The target is an Hpt domain-containing protein from Nocardioides. Its binding site is a helical surface where nonpolar side chains lie among charged and polar ones.

Target sequence: MEAVDRAVLERLADELGDHEAVVEIVRGYLDLLPSRLDELDIDPATETGDEATRPRRLAAHTLKSGAMLLGASALAGAAEQVEHGGGSVEAVRVEARSAARDWRRWLANALARNPRHQ

The binder is a nanobody (VHH) with this starting sequence: QVQLQESGGGLVQPGGSLRLSCAASGSSSFVFMMGWYRQAPGKQREQVATIIFLNYTKYADSVKGRFTISRDNAKNTVYLQMNSLKPEDTAVYYCNARDTNYSGTRSESWGQGTQVTVSS

Predicted structure:
């Protein structure tokens, strides 16, 4: 069972004409993942209206959009529920751990297979 | 979706320098890639320089070492520093951006272009 659809990563690599570019995008997303998850845990501080929840919604939106770009549809789905004021931040963290495991495995395989692009 | 506005083109002598700017606006999506393409009269549009996500850069061989792409994340703006310009760099330069939206749909946006002319 895979949290990351490798065909999505391969399609992105074809679009960019460079597997190394996809490696760097995945690394960048992984590096930012902890801080974006922490932003979901930020208490809205009992504020009302769009401004009070905007940081949480933006973090959830970014997690969703990046997850879809990089083939992690379950993570994207969990993030979408939080974006709409439902769902569970813990569900997002569970899916993020699964996706991160698969992204790290993909990175290891990509580096072993293509040490340099021609 | 995302609207792109280029600036900074002009006329310059061989060996000179120019700096192009491209500002992205109107986006509520994740812009993961920005870059520059160019098209000379009678030629196909070609990739010049791309910056992807944080800092992955890719350059056409013909501009490596002379052009530098950079991005100001706070302003959602990309720059192309062009040094040691040659007549063959003469072209219309187009900004390009790729983003992904709420639905996971990916989009590509182009600016209207800015003319760069390298002539003595």
């Amino acid at each position: 069972m895979e949290a990351v659809d490798r065909a999505v990563l391969e399609r992105l690599a074809d679009e960019l004409g460079d597997h190394e570019a996809v490696v760097e995008i995945v690394r960048g997303y992984l590096d930012l993942l902890p801080s974006r998850l922490d932003e979901l845990d930020i208490d809205p501080a009992t504020e009302t209206g769009d401004e009070a929840t905007r940081p949480r919604r933006l973090a959830a939106h970014t997690l969703k959009s990046g997850a879809m770009l990089l083939g992690a549809s379950a993570l994207a789905g969990a993030a979408e529920q939080v974006e709409h004021g439902g769902g569970s931040v813990e569900a997002v963290r569970v899916e993020a751990r699964s996706a991160a495991r698969d992204w790290r495995r993909w990175l290891a395989n990509a580096l072993a297979r293509n040490p340099r692009h021609q | 979706q995302v609207q792109l506005q280029e600036s900074g083109g002009g006329l310059v002598q061989p060996g000179g320098s120019l700096r192009l700017s491209c500002a992205a606006s109107g986006s509520s999506s994740f812009v993961f890639m920005m870059g520059w393409y160019r098209q000379a009269p009678g030629k196909q549009r070609e990739q010049v320089a791309t910056i992807i996500f944080l800092n992955y850069t890719k350059y056409a061989d013909s501009v490596k070492g002379r052009f530098t792409i950079s991005r100001d994340n706070a302003k959602n703006t990309v720059y192309l520093q062009m040094n040691s310009l040659k007549p063959e760099d003469t072209a219309v330069y187009y900004c390009n951006a790729r983003d992904t939206n709420y639905s996971g749909t990916r989009s590509e946006s182009w600016g209207q272009g800015t003319q760069v002319t390298v002539s003595s």

Residues are numbered sequentially along each chain, not by an antibody scheme. All structures and all effects on binding come from computation, not experiment.

In the starting model, binder F30 and F32 rest on target L69, binder M33 and I52 on target L16, and binder F53 on target I25 and Y29. Binder R98 and R106 form salt bridges with target E15. Each step modifies the running best, initially this design, and is compared with it.

## Step 1. CDR3

T100→I + N101→S + Y102→L replaces two residues without stable contacts and a tyrosine that grazes target K64 and M68. At first pass, the prediction is binding-neutral. Binder I100 lies against target M68 and L69, binder S101 brushes target M68, and binder L102 meets target K64. The added packing brings no net benefit, and the starting design stays.

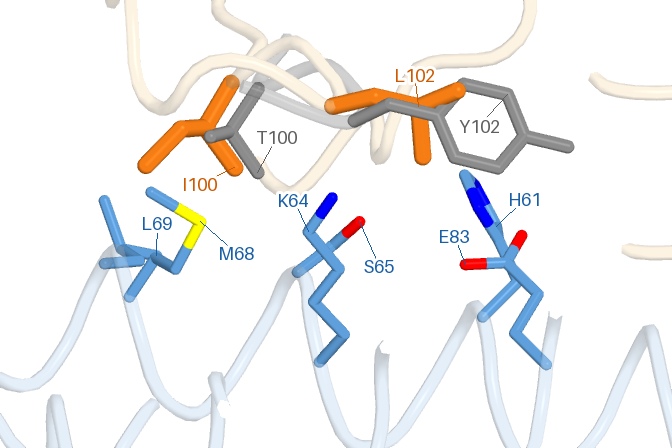
Y102→L and T100→I near target K64, M68 and L69, with old side chains gray, new ones orange and target residues blue. Each close-up shows one of several predicted models, with close polar atoms joined by dashes; the description keeps to bonds found in a majority of the models.

## Step 2. CDR2 and CDR3

F53→I + R98→K alters the ring resting on target I25 and Y29 and an arginine paired with target E15. The predicted binding outlook is negative, and the changes are dropped. Binder I53 contacts target G28 instead, K98 has no lasting partner, and binder Y56 leaves target A21. Lysine keeps the charge but lacks arginine's reach and branched hydrogen-bond donors, which may matter here, although either change could be responsible.

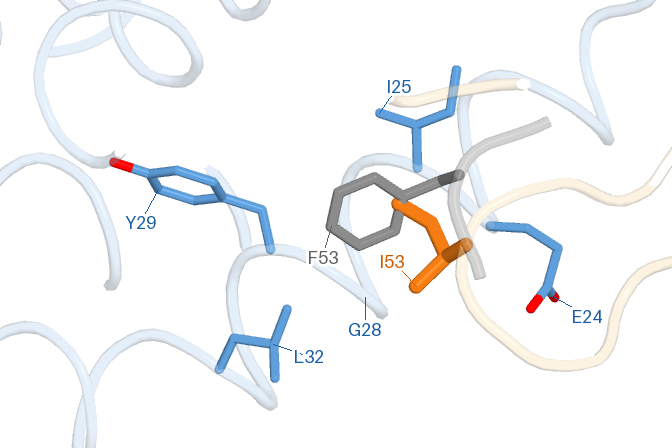
F53→I with target I25, G28 and Y29.

## Step 3. Position 56

Y56→M replaces a tyrosine that hydrogen-bonds to target D18 and rests on A21. As a result, predicted affinity is neither gained nor lost. The binder shifts, placing M56 against target E20, A21 and E24. Binder F30, F32 and I52 gain packing while F53 loses some, suggesting an even exchange. The tyrosine stays.

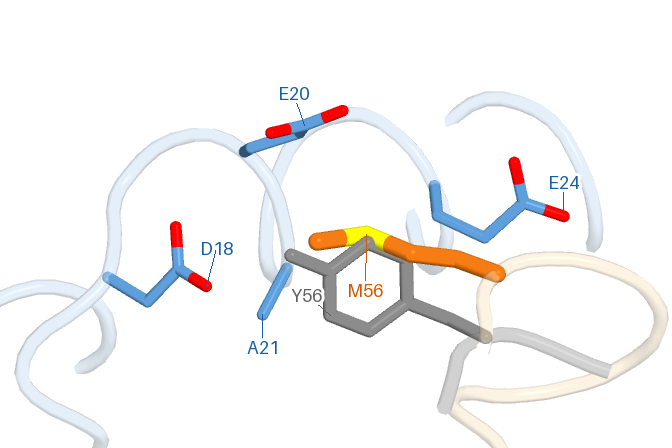
Y56→M with target D18, E20, A21 and E24.

## Step 4. Position 106

R106→Q neutralizes an arginine that pairs with target E15 but also lies near the positive target R11. The variant shows parity in predicted affinity and is not kept. Binder Q106 only grazes E15, so relief of repulsion may offset the lost attraction.

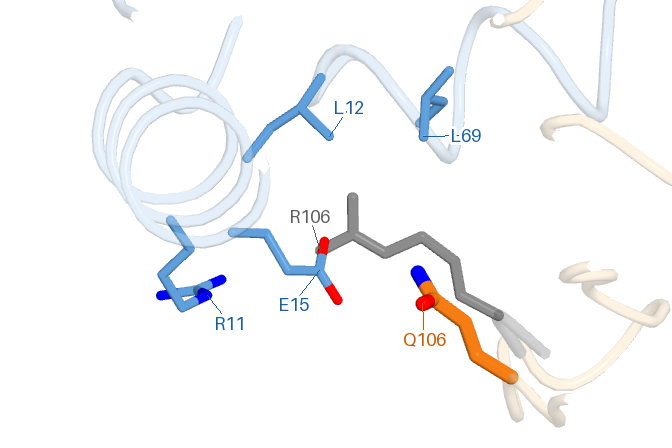
R106→Q with target R11 and E15.

## Step 5. CDR2 and CDR3

L54→H + G104→F replaces a leucine that brushes target G28 and L32 and a glycine with no stable contact. The pair leaves modelled binding unchanged and is set aside. Binder H54 finds no partner, whereas F104 reaches target M68, G71 and S73. The contacts do not explain why this extra packing yields no gain.

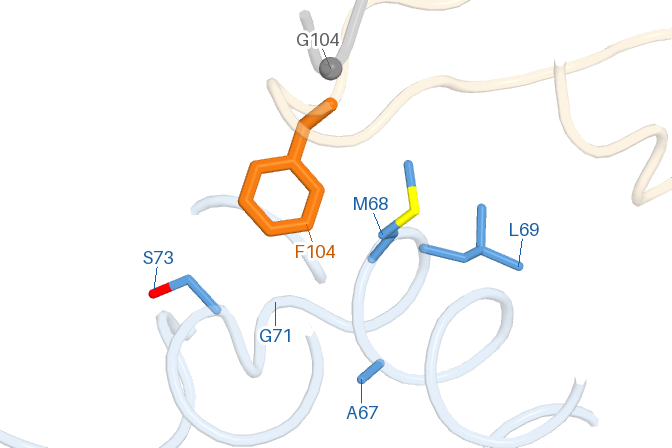
G104→F with target M68, G71 and S73, the old binder superimposed on the new pose.

## Step 6. CDR2 and CDR3

Before F53→I + Y102→R + S103→G + G104→L, binder F53 contacts target I25 and Y29, binder Y102 skims target K64 and M68, and the other two have no regular partner. The set appears neutral for predicted binding and is not retained. In a shifted pose, I53 holds target Y29, G103 grazes target M68, and R102 and L104 stay unengaged. An aromatic ring at binder position 53 thus seems dispensable in this setting.

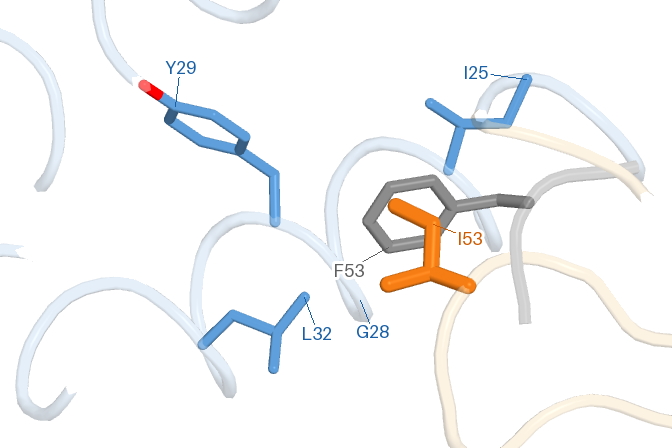
F53→I with target I25, G28, Y29 and L32.

## Step 7. Position 58

K58→N shortens a side chain that hydrogen-bonds to the backbone of target L16. The computed outlook for binding is neutral, so the lysine remains. Binder N58 only brushes target D18. The pose moves, bringing binder S28, F30 and F32 onto target H61, Y29 and I25, respectively, which may compensate for the lost bond.

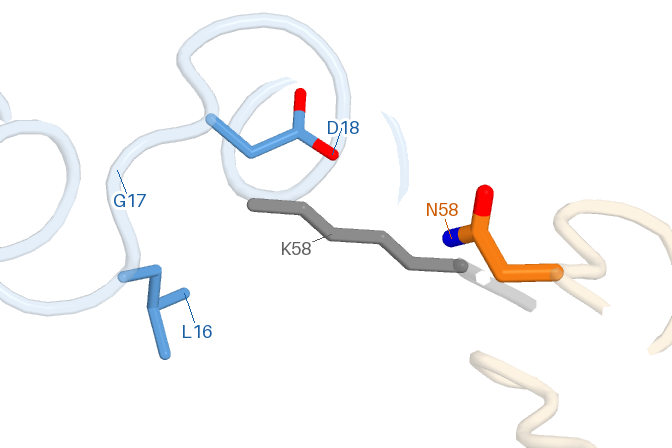
K58→N with target L16, G17 and D18.

## Step 8. CDR2 and CDR3

L54→D + Y56→V + T100→F replaces the leucine near target G28 and L32, the tyrosine on target D18 and A21, and an unengaged threonine. Together they produce neither a gain nor a loss of predicted affinity and are dropped. With the binder repositioned, D54 forms a salt bridge with target R36, V56 lies on target E24, I25 and G28, and F100 meets target M68. These contacts may only balance those given up.

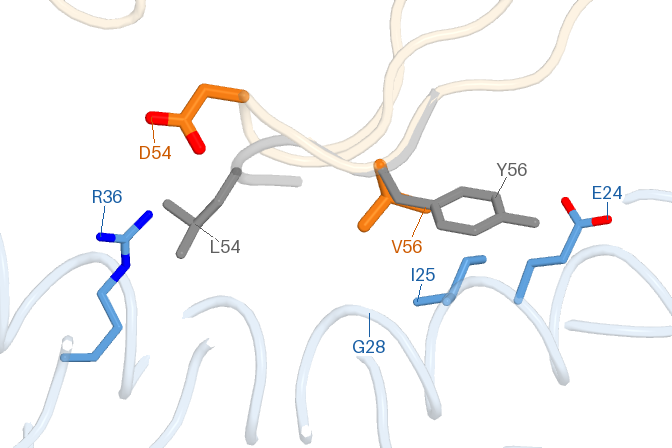
Y56→V and L54→D with target E24, I25, G28 and R36, the old binder overlaid on the new pose.

## Step 9. All three CDRs

In S29→G + F53→L + T100→I + Y102→L, the only firmly engaged residue replaced is F53, on target I25 and Y29. The variant is level with the running best in predicted affinity and does not replace it. Binder L53 moves to target G66 and L69, I100 touches target M68, and binder G29 and L102 make no stable contact. Position 53 apparently trades one nonpolar patch for another.

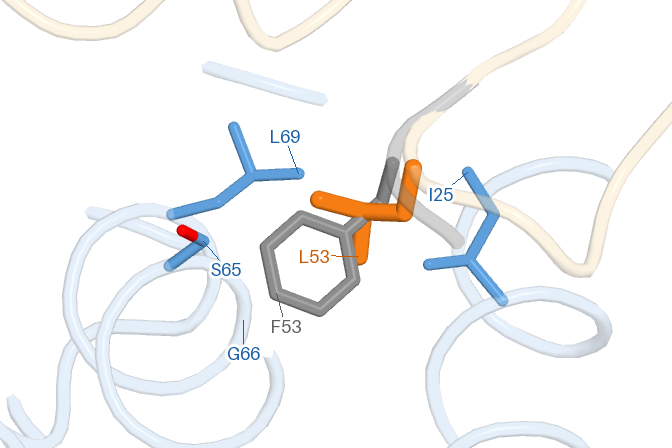
F53→L with target I25, S65, G66 and L69, the old binder superimposed on the new pose.

## Step 10. Position 103

S103→Y enlarges a residue with no persistent target contact. It leaves computed binding unchanged and is not kept. Although binder K58 and Y102 gain contacts, Y103 itself has none, so the added bulk probably lies outside the interface.

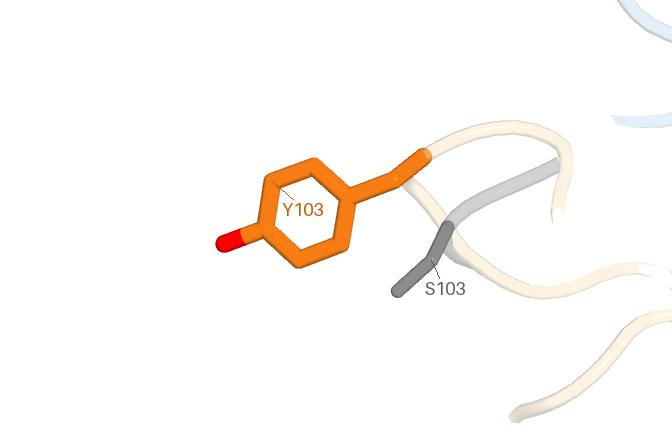
S103→Y, with no target residue near enough to draw.

## Step 11. Position 100

T100→I alone replaces a threonine that lacks a stable partner. On this pass, the change is predicted to help binding, and the variant becomes the running best. Binder I100 covers target M68 and L69, nonpolar side chains that plausibly suit isoleucine better than a hydroxyl-bearing threonine. Binder K58 pairs with target D18, and binder Y102 hydrogen-bonds to target H61 and rests on K64. In steps 1 and 9, the accompanying changes, which both times include Y102→L, may mask the benefit.

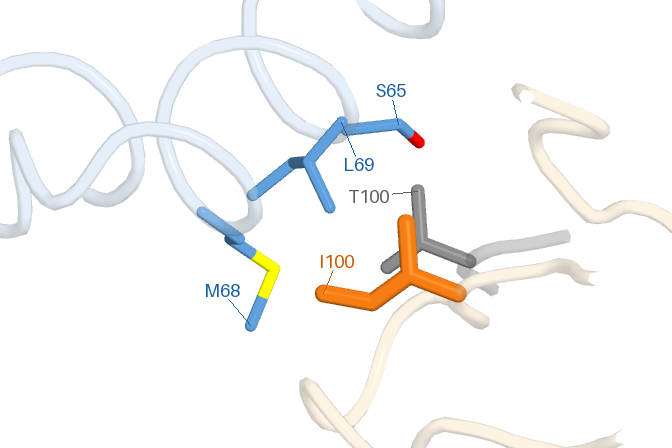
T100→I with target S65, M68 and L69.

## Step 12. All three CDRs

The changes are S29→G + F30→N + F53→L + N101→F. Beforehand, binder F30 rests on target S65 and G66, and F53 on target G28, Y29 and L32; binder S29 and N101 graze target H61 and M68, respectively. The predicted binding outlook is positive, and all four are carried forward.

In a shifted pose, binder N30 hydrogen-bonds to target K64 and S65, and L53 settles on target G66 and L69. Binder G29 is unengaged, and F101 only skims target M68. Binder I52, Y56 and N73 gain contacts, while M33, K58 and I100 lose some. A small amide may suit the polar K64 and S65 better than a phenyl ring, but its contribution is not isolated.

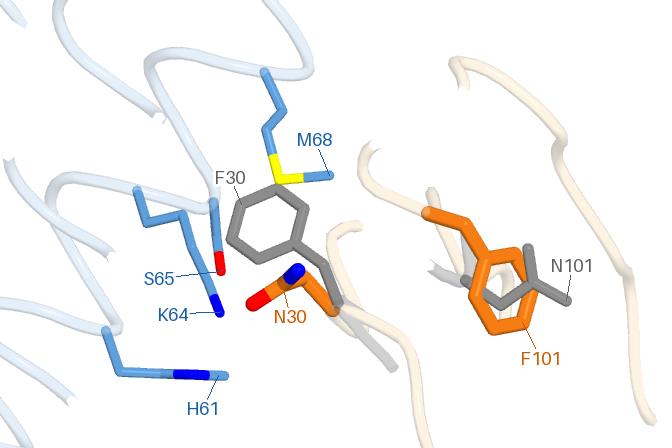
F30→N and N101→F with target H61, K64, S65 and M68, the old binder overlaid on the new pose.

## Step 13. Position 32

F32→Y adds a hydroxyl to a ring lying against target L69. As a result, predicted affinity rises, and the change is kept. Binder Y32 retains L69 and now both touches and hydrogen-bonds to target E15. The likely advantage is a polar bond added without sacrificing nonpolar packing.

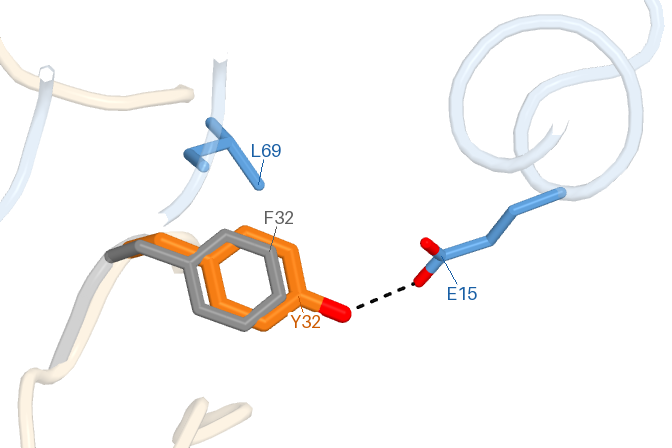
F32→Y with target E15 and L69.

## Step 14. CDR2 and CDR3

L54→E + Y102→L replaces a leucine now grazing target R36 and T62 and a tyrosine lying on target K64, M68, A76 and E80, with hydrogen bonds to E80 and the A76 backbone. The variant gains predicted affinity and becomes the running best. Binder E54 forms a salt bridge with target R36 and contacts target L32 and T62. Binder L102 keeps most of the tyrosine's packing without its hydrogen bonds. Charge pairing is a plausible contributor, but the changes are not separated, and a similar bridge accompanies a neutral result in step 8.

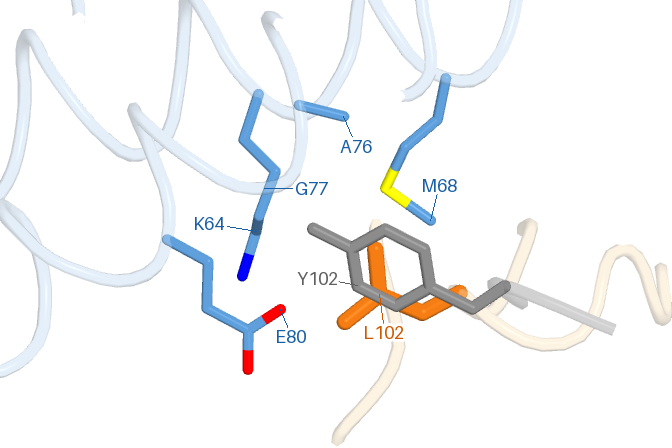
Y102→L with target K64, M68, A76 and E80.

## Step 15. CDR1 and CDR3

S28→T + V31→I + D99→E adds a carbon to each of three residues without stable target contacts. The set strengthens modelled binding and is retained. Only I31 reaches the target, lightly, at S65. However, binder N30 and N55 gain hydrogen bonds to the backbones of target H61 and G28, respectively, and binder E54 now packs against target R36. The effect may be indirect, through loop positioning.

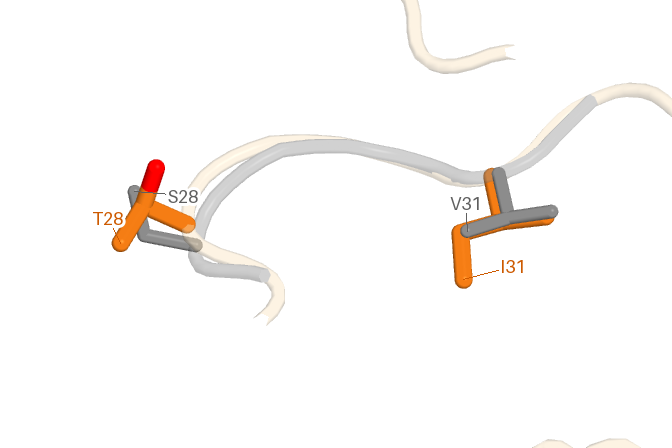
V31→I and S28→T, with no target residue near enough to draw.

## Step 16. All three CDRs

N30→Y + Y56→L + R98→N + R106→Q replaces the asparagine bonded to target H61, K64 and S65, the tyrosine on target A21, E24 and I25, and both arginines paired with target E15. The set is predicted to hurt binding severely and is discarded. No reliable arrangement of the complex emerges, so new contacts cannot be assigned. Crowding at binder position 30 and removal of both positive charges facing E15 are possible causes.

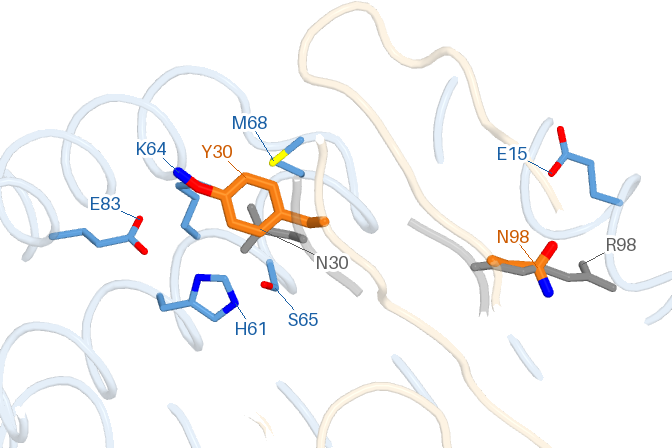
N30→Y and R98→N with target E15, H61, K64 and S65.

## Step 17. CDR1 and CDR2

N30→Q + Y56→H lengthens the amide bonded to target H61, K64 and S65 and exchanges the ring on target A21, E24 and I25. The computed binding outlook is strongly negative, and the running best stands. Binder Q30 still bonds to H61 and S65 but loses the hydrogen bonds to K64 and the H61 backbone. Binder H56 keeps the tyrosine's partners, yet the adjacent N55 leaves target G28. Both loops may depend on precise side-chain geometry, though their shares of the loss are unknown.

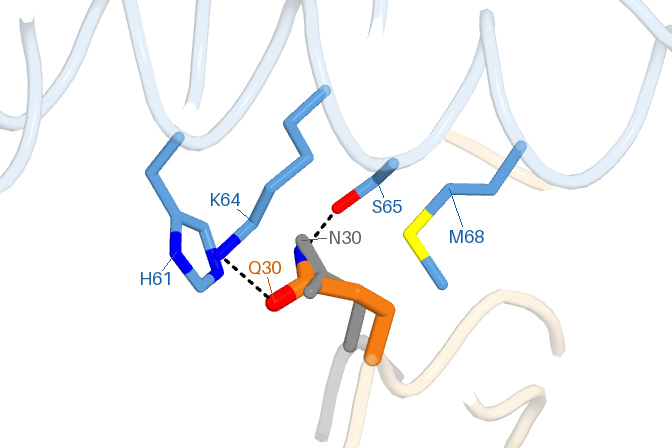
N30→Q with target H61, K64, S65 and M68.

## Step 18. CDR2 and CDR3

Of the residues replaced in T57→I + F101→S + S107→Y + E108→S, only F101 has even a light contact, with target M68. The result is a large loss of predicted affinity, and none of the changes is kept. Binder S101 still grazes M68 and the others remain unengaged, but binder N30 loses its hydrogen bonds to target H61 and S65. Some of the replaced residues may support the loop arrangement that holds N30 in place.

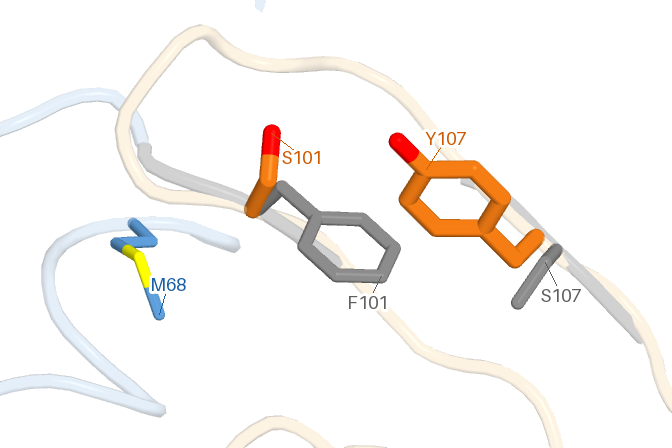
F101→S and S107→Y with target M68.

## The final design

The overall best is the design from step 15, which has a confidently modelled interface and is predicted to bind far better than the start. It carries S28→T + S29→G + F30→N + V31→I + F32→Y + F53→L + L54→E + D99→E + T100→I + N101→F + Y102→L.

Final sequence: QVQLQESGGGLVQPGGSLRLSCAASGSTGNIYMMGWYRQAPGKQREQVATIILENYTKYADSVKGRFTISRDNAKNTVYLQMNSLKPEDTAVYYCNAREIFLSGTRSESWGQGTQVTVSS

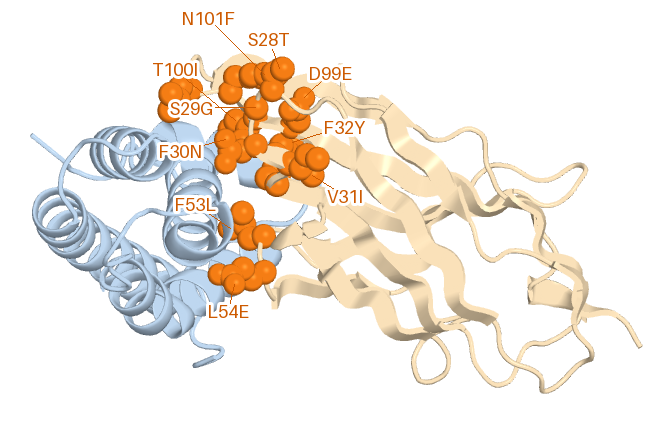
The final complex, with the target pale blue, the binder pale orange and side chains that differ from the start as orange spheres.

## What the target favors

The predictions favor nonpolar cover over target M68 and L69, supplied by binder L53, I100 and L102, with well-placed polar groups around it. Isoleucine at binder position 100 and tyrosine at 32, which spans target L69 and E15, have the clearest support, since each improves predicted binding as a single change.

Combined changes point to a short amide at binder position 30 for target H61, K64 and S65, and a glutamate at 54 for target R36. The favored interface also keeps binder N55 at target G28, binder I52 and Y56 against target I25, and binder R98 and R106 at target E15, although R106 is replaceable in the starting design.

The predictions disfavor combinations that enlarge binder N30 while replacing Y56, or that break the R98 salt bridge. Bulk at binder positions 103 and 104 brings no evident advantage. Residues with little direct contact also call for care, because changing them can raise or sharply lower predicted affinity, in parallel with hydrogen bonds gained or lost at binder N30.